Designing a minibinder for sporulation protein YabP

The target is sporulation protein YabP from Eubacteriales.

Target sequence: MTDERKSSTKTPHSLILENRKLLTATGVSNVDSFDEDTIIAYTDLGEIVIKGKGLHISKLNLETGEMNLDGEINSVSYSENQSASTGFFSKLFK

Starting binder: SNLSPSERERRRRALETMDVIVTLLKNNIRILFAAPDRYVEPTAAQLEKLMRKLRALAEYDPPLAEAMLAESERAIAERRREAAASQ

Predicted complex (target, then binder):
């Protein structure tokens, strides 16, 4: 048994999209930016870019990694070449 | 209830947006202090993006936005003093 704290002990990532209007995500470690057209979030498995219209984050809990949003969702894409834990704000104070 | 259904919905969505903004501001401050051996002055563009989120928060809860800004400024000033003292 090791006493190490591992960066891989993050909440598992899942994504549920209902009727292109409701999206529930788990394993979210940060949100880089959000507005009515674009939401960019990070997980240990990569960056998620959600595009649409009238997007609204109804719940965000970064301790549990839960994010709920609603709106008209037009696309969801992943990028596997992103660091997941730092957002735009961390660049302000590095 | 004391509010019409449409007023209650509008207020609930505004409060949800406020909670997201506060959550992201708190998380960004926490991440900033996870690297205590470095401090870099933010650029004007980086500060402008932060100020936009604080102004959005201020539309919903001005005293909270002011407190979050003050907490951020206090933390940055403390890190600057620590960095200067170790030179």
């Amino acid at each position: 048994m090791t006493d190490e704290r591992k960066s891989s002990t993050k909440t598992p990532h899942s994504l549920i999209l209902e009727n292109r209007k409701l999206l529930t995500a788990t394993g979210v470690s940060n949100v880089d930016s959000f507005d009515e057209d674009t939401i960019i979030a990070y997980t240990d498995l990569g960056e998620i870019v959600i595009k649409g219209k009238g997007l609204h984050i109804s719940k965000l809990n970064l301790e549990t990694g839960e994010m709920n949003l609603d709106g008209e969702i037009n696309s969801v894409s992943y990028s596997e070449n992103q660091s997941a834990s730092t957002g735009f704000f961390s660049k302000l104070f590095k | 209830s004391n509010l019409s259904p449409s007023e209650r919905e509008r207020r609930r969505r505004a409060l949800e947006t406020m909670d997201v903004i506060v959550t992201l501001l708190k998380n960004n401050i926490r991440i900033l202090f996870a690297a205590p051996d470095r401090y870099v002055e933010p650029t004007a563009a980086q500060l402008e993006k932060l100020m936009r989120k604080l102004r959005a928060l201020a539309e919903y809860d001005p005293p909270l936005a002011e407190a979050m800004l003050a907490e951020s400024e206090r933390a940055i000033a403390e890190r600057r003093r620590e960095a200067a003292a170790s030179q």

Every structure and binding effect described here is a computed prediction, and none has been measured.

Mutant 1. Is the binder with Arg13Gln, in its first helix, predicted to be weaker or stronger than the starting design, our initial reference? Result: Much weaker. Arg13 lies against the target's His56 and forms a salt bridge with its Asp70. Glutamine is shorter and uncharged, so it cannot make that bridge, and the mutant has no reliable placement on the target.

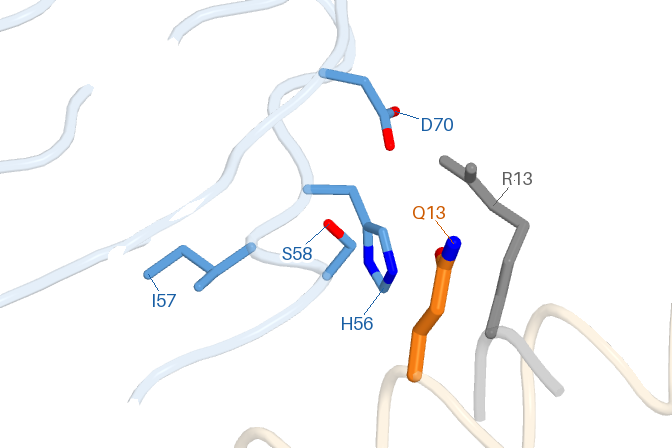
Arg13Gln laid onto the reference pose near His56 and Asp70, with the old side chain gray, the new one orange and target residues blue. Here and below, any dashes link polar atoms that lie close in one sampled model; the text goes by what most predictions agree on, which may be fewer bonds.

Mutant 2. Would Arg13Met be a gain or a loss for predicted binding? Result: A large loss. Methionine is long and flexible like arginine, yet the binding position is again uncertain. A hydrophobic chain alone seems a poor substitute for the charge facing the target's Asp70.

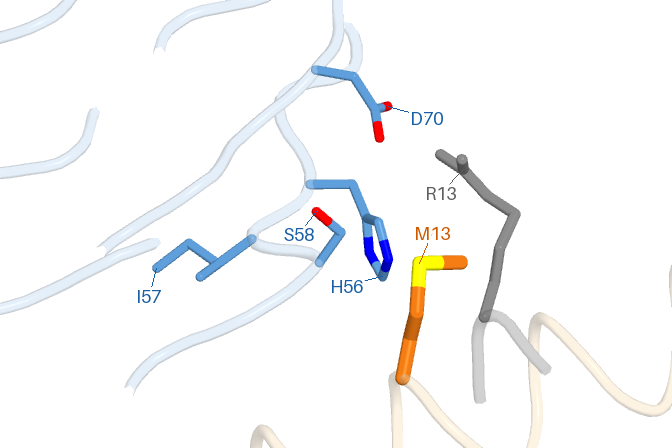
Arg13Met laid onto the reference pose near the target's His56 and Asp70.

Mutant 3. Would a variant with Arg13Ser, Glu16His and Val20Tyr be expected to bind better or worse than the reference? Result: Far worse, with no dependable pose. In the reference, Glu16 hydrogen-bonds to the target's His56 and rests on Ser58, while Val20 sits against Phe34, Ile57 and Leu60. Both change along with Arg13, so no single swap can be blamed.

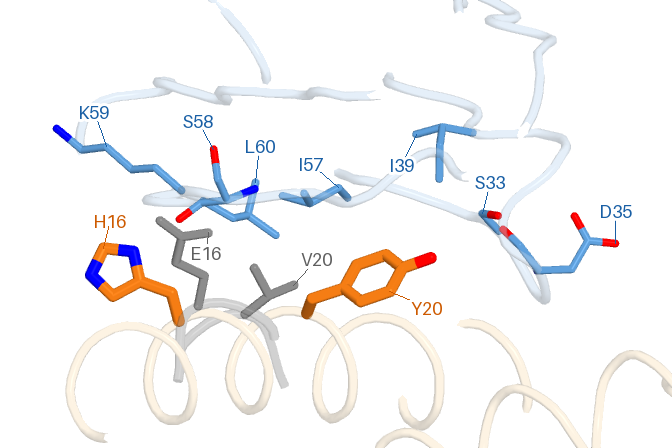
Val20Tyr and Glu16His with the target's Ile57, Ser58 and Leu60.

Mutant 4. Can you tell whether Leu24Phe tends to improve or spoil modelled binding? Result: It tends to spoil it. Leu24, in the first helix, touches the target's Val31, Phe34 and Leu60. Phenylalanine keeps Val31 and Phe34 but loses Leu60, and the binder shifts, bringing its Lys53 against Phe34. The rigid ring probably fits this hydrophobic patch less well than branched leucine.

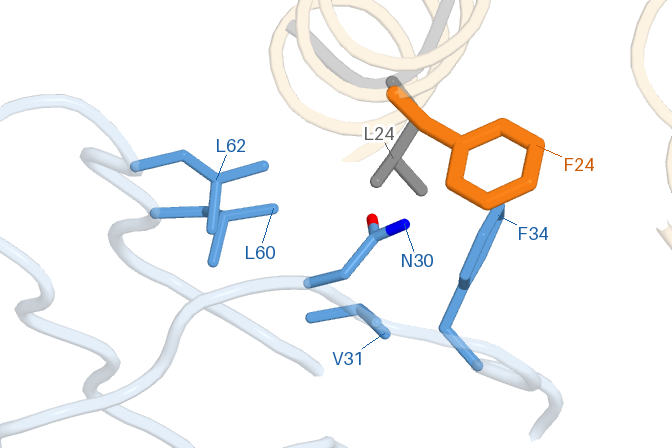
Leu24Phe with the target's Val31, Phe34 and Leu60.

Mutant 5. Weaker or stronger in prediction: the binder with Glu16Ala? Result: Weaker. Alanine's methyl group cannot replace the hydrogen bond to the target's His56 and offers Ser58 little surface. Those losses may explain why no clear binding position emerges.

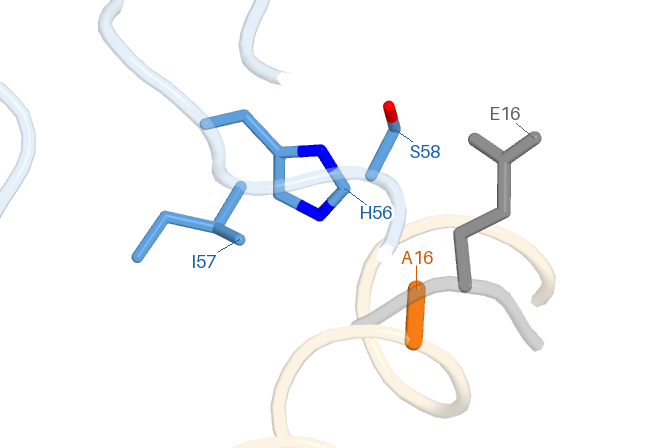
Glu16Ala with the target's His56, Ile57 and Ser58.

Mutant 6. Would Glu16Asp, Val20Met and Glu41Arg together be a computed gain or loss? Result: A large loss, leaving the pose unresolved. Aspartate keeps the charge with less reach, methionine lengthens a side chain already against the target, and Glu41, in the second helix, has no steady contact to lose. The first two swaps are the likelier causes, but neither is isolated.

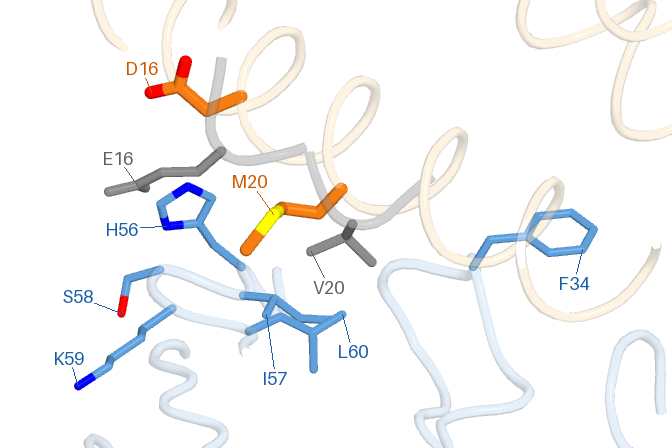
Val20Met and Glu16Asp with the target's Phe34, His56, Ile57 and Leu60.

Mutant 7. Is the Glu16Asn variant predicted to bind better or worse than the reference? Result: Far worse. Asparagine can form hydrogen bonds, but it is shorter than glutamate and neutral, and this mutant finds no convincing fit. Polarity alone apparently does not satisfy the target's His56.

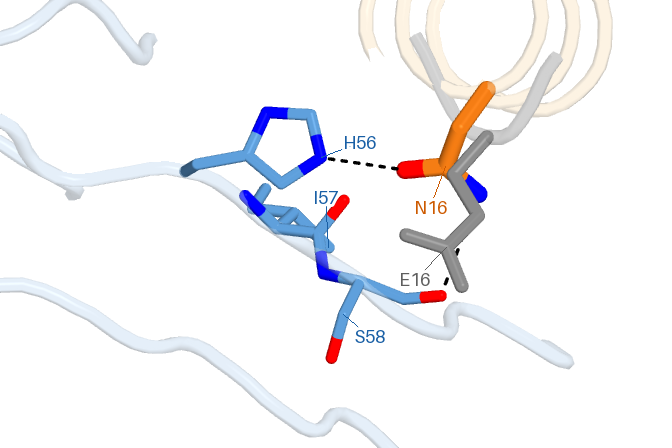
Glu16Asn with the target's His56, Ile57 and Ser58.

Mutant 8. Do Glu16Tyr, Asp19Leu and Val40Ala together tend to improve or spoil predicted binding? Result: They spoil it badly, and the binder's placement is uncertain. Neither Asp19 in the first helix nor Val40 in the second touches the target steadily. Suspicion therefore falls on trading Glu16's carboxylate for a bulky ring, though the others could matter too.

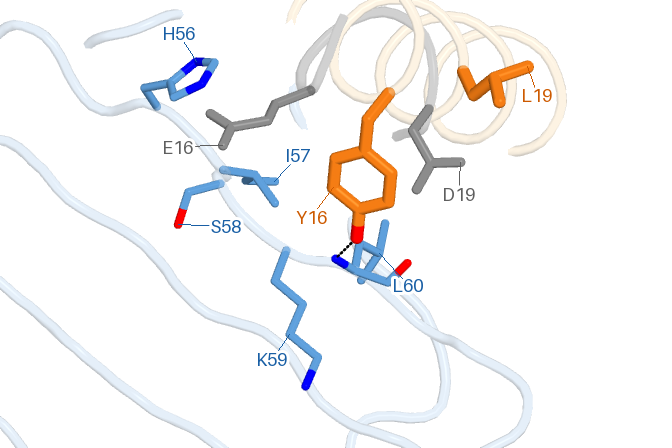
Glu16Tyr and Asp19Leu with the target's His56 to Leu60.

Mutant 9. Weaker or stronger, as modelled: the binder with Val20Tyr alone? Result: Much weaker, without a trustworthy pose. Valine nestles against the target's Phe34, Ile57 and Leu60, where tyrosine is probably too large. This swap alone could account for the outcome of mutant 3.

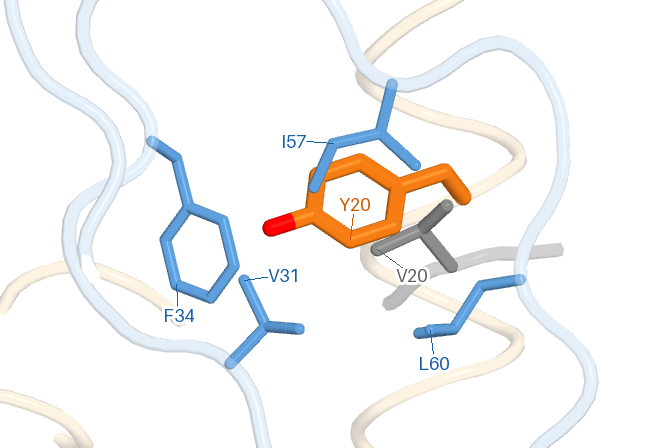
Val20Tyr with the target's Phe34, Ile57 and Leu60.

Mutant 10. Would Leu50Phe, in the second helix, be a predicted gain or loss? Result: A gain. Leu50 rests on the target's Phe93, whereas the new ring has no steady partner and the binder shifts position. The contacts do not explain the improvement. Leu50Phe is carried forward, making this mutant the reference.

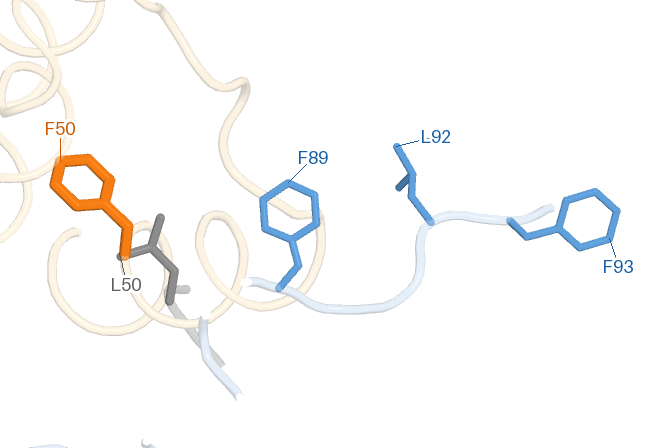
Leu50Phe with the target's Phe89, Leu92 and Phe93.

Mutant 11. Should the Glu16Met variant bind better or worse than the reference, by prediction? Result: Far worse, with no well-defined pose. Methionine has roughly glutamate's reach but lacks its carboxylate. Taken with the alanine and asparagine mutants, this suggests that the target's His56 favors length and an acidic tip together.

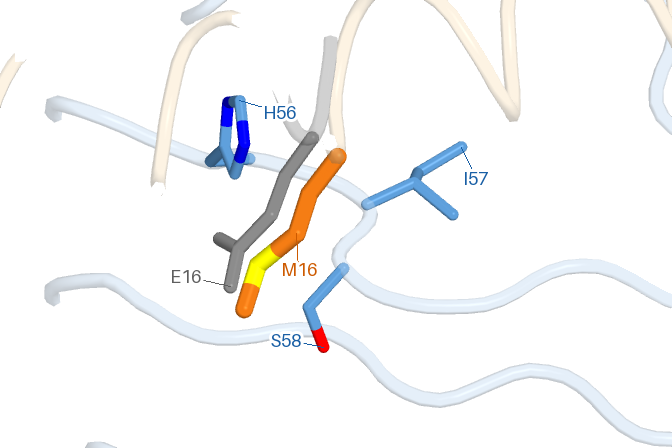
Glu16Met with the target's His56, Ile57 and Ser58.

Mutant 12. Does Asn27His, in the first helix, tend to improve or spoil computed binding? Result: It seems to do neither. Histidine keeps asparagine's contact with the target's Leu62 but loses the hydrogen bond to Asn30. That bond appears dispensable, and the reference keeps Asn27.

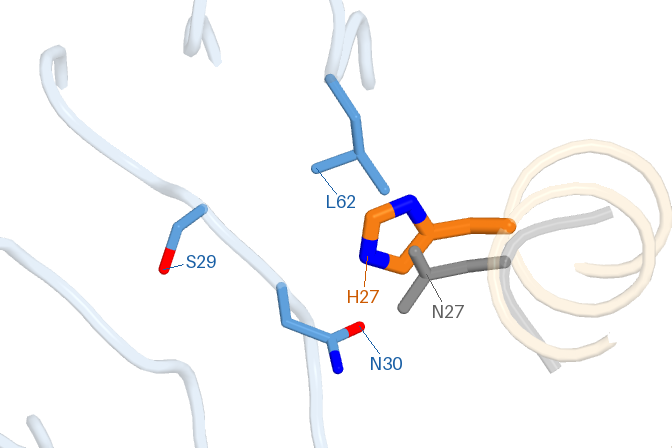
Asn27His with the target's Ser29, Asn30 and Leu62.

Mutant 13. Is the binder with Tyr39Phe, Thr43Ile and Lys53Gln, all in the second helix, predicted to be weaker or stronger? Result: Much stronger. None of the old residues has a steady target contact in the reference. Phe39, lacking tyrosine's hydroxyl, now lies against the hydrophobic Phe88 and Leu92 of a target helix. Gln53 rests on the target's Phe34 and hydrogen-bonds to its backbone, while Ile43 has no lasting contact. As the pose shifts, the binder's Thr17 regains a hydrogen bond to His56, Gln46 bonds to the backbone of Asp32, and Lys49 trades its salt bridge with Asp32 for a backbone bond there. The credit cannot be divided, and all three swaps enter the reference.

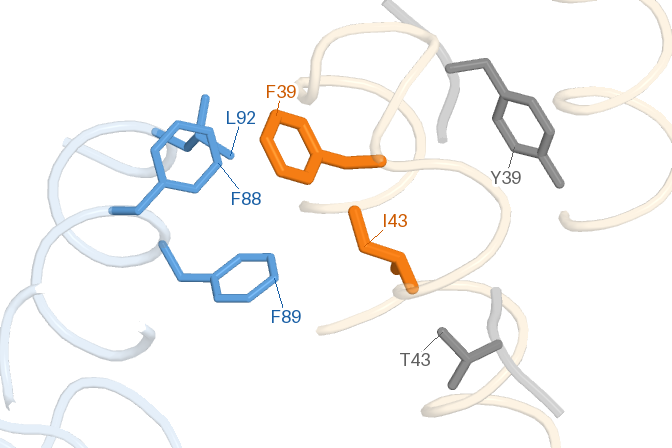
Tyr39Phe and Thr43Ile, with the old binder laid onto the new pose, near the target's Phe88, Phe89 and Leu92.

Mutant 14. Would Glu16Asp, Val20Lys and Leu24Phe together be an expected gain or loss for binding? Result: A large loss, with no credible pose. The swaps shorten the partner of the target's His56, put a charge against hydrophobic Phe34, Ile57 and Leu60, and repeat a ring that is unfavorable alone. Any of them could contribute.

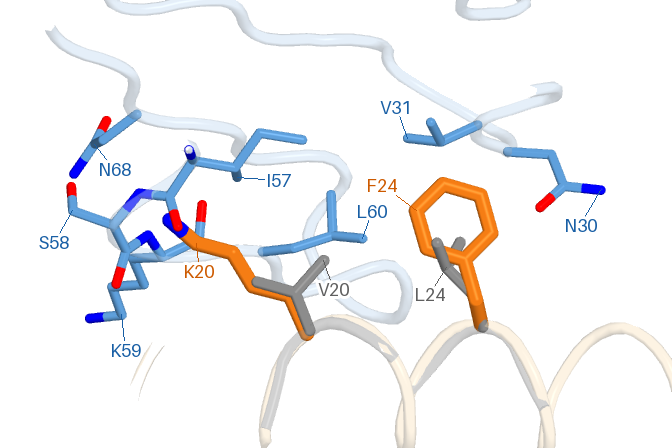
Leu24Phe and Val20Lys laid onto the reference pose near the target's Val31, Ile57 and Leu60.

Mutant 15. Would the Val20Ala variant be predicted to bind better or worse than the reference? Result: Neither; about the same. Alanine still meets the target's Ile57 and Leu60 but not Phe34, and the binder's Gln53 no longer rests on that ring either. Position 20 seems to tolerate shrinking much better than added bulk. Val20 stays.

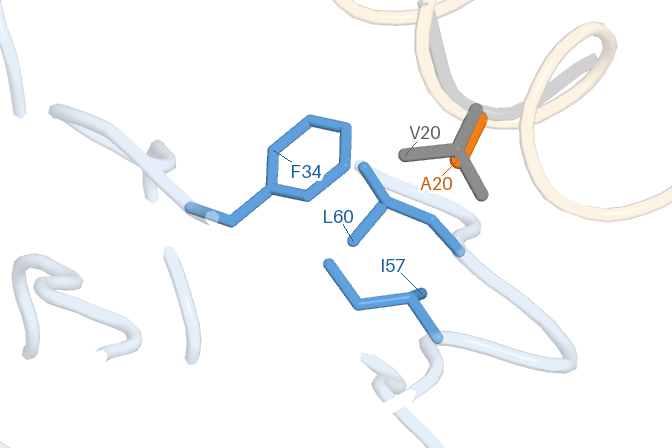
Val20Ala with the target's Phe34, Ile57 and Leu60.

Mutant 16. Can you tell whether Arg13Ile, Glu16Asn and Gln53Leu tend to improve or spoil modelled binding? Result: They tend to spoil it. Ile13 still touches the target's His56 but cannot bridge to Asp70. Asn16 stays on Ser58 and bonds to the backbone of Ile57 instead of to His56, which also loses its bond to the binder's Thr17. Leu53 only grazes Phe34 and lacks glutamine's backbone bond. The lost polar contacts plausibly add up, though a pose survives without Arg13 and Glu16.

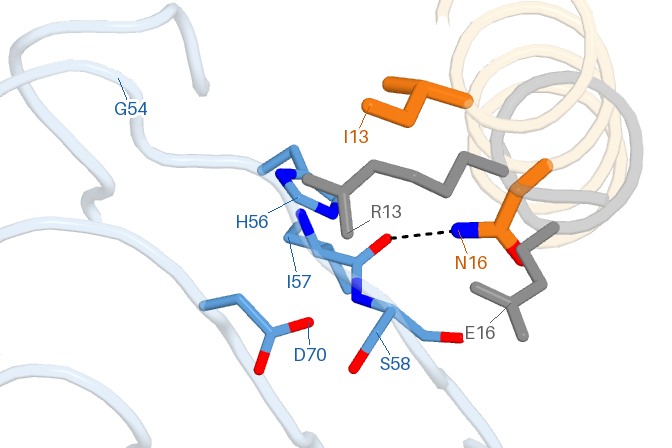
Glu16Asn and Arg13Ile with the target's His56, Ile57, Ser58 and Asp70.

Mutant 17. Weaker or stronger in prediction: the binder with Asn28Leu, in the first helix? Result: Neither. Asn28 only brushes the target's Asn30, and leucine finds no steady partner. Elsewhere, the binder's Ile43 gains contact with Leu92, while Asn27 loses its bond to Asn30 and Gln53 lets go of Phe34. These changes may offset one another, and the swap is not kept.

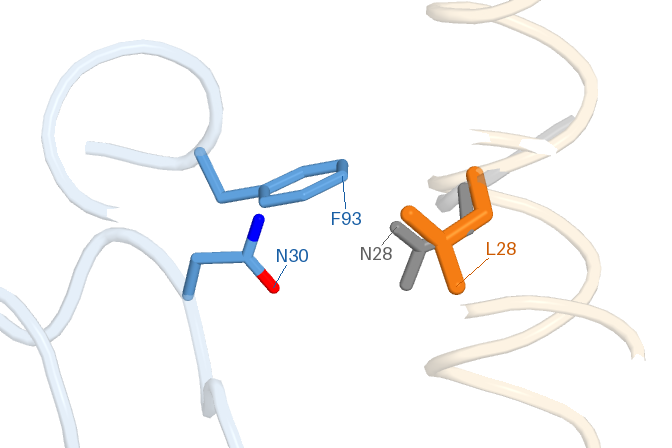
Asn28Leu with the target's Asn30 and Phe93.

The best design is mutant 13, which carries Tyr39Phe, Thr43Ile, Leu50Phe and Lys53Gln. It is predicted to bind far better than the starting design, with a confidently modelled interface.

Final binder: SNLSPSERERRRRALETMDVIVTLLKNNIRILFAAPDRFVEPIAAQLEKFMRQLRALAEYDPPLAEAMLAESERAIAERRREAAASQ

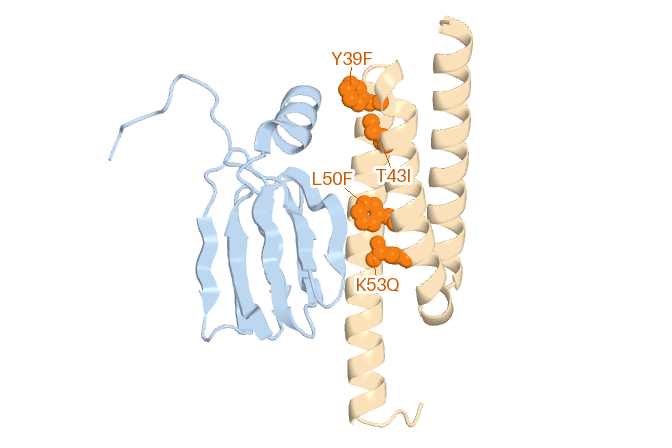
The final complex, with the target pale blue, the binder pale orange and side chains that differ from the start as orange spheres.

On the binder's first helix, the predictions favor Arg13 reaching the target's Asp70, with Glu16 and Thr17 hydrogen-bonding to His56. Against the hydrophobic strand surface of Val31, Phe34, Ile57 and Leu60, they favor a small nonpolar residue at binder position 20 and leucine at 24. Position 27, beside the target's Leu62, accepts asparagine or histidine.

On the second helix, the favored combination puts Phe39 against the target's Phe88 and Leu92, and Phe50 against Phe34, a contact seen in the final design. Polar Gln46, Lys49 and Gln53 bond to the target's backbone at Asp32 and Phe34, though none is tested alone. The predictions argue against removing the charge at 13, replacing the glutamate at 16, or crowding positions 20 and 24 with aromatic rings.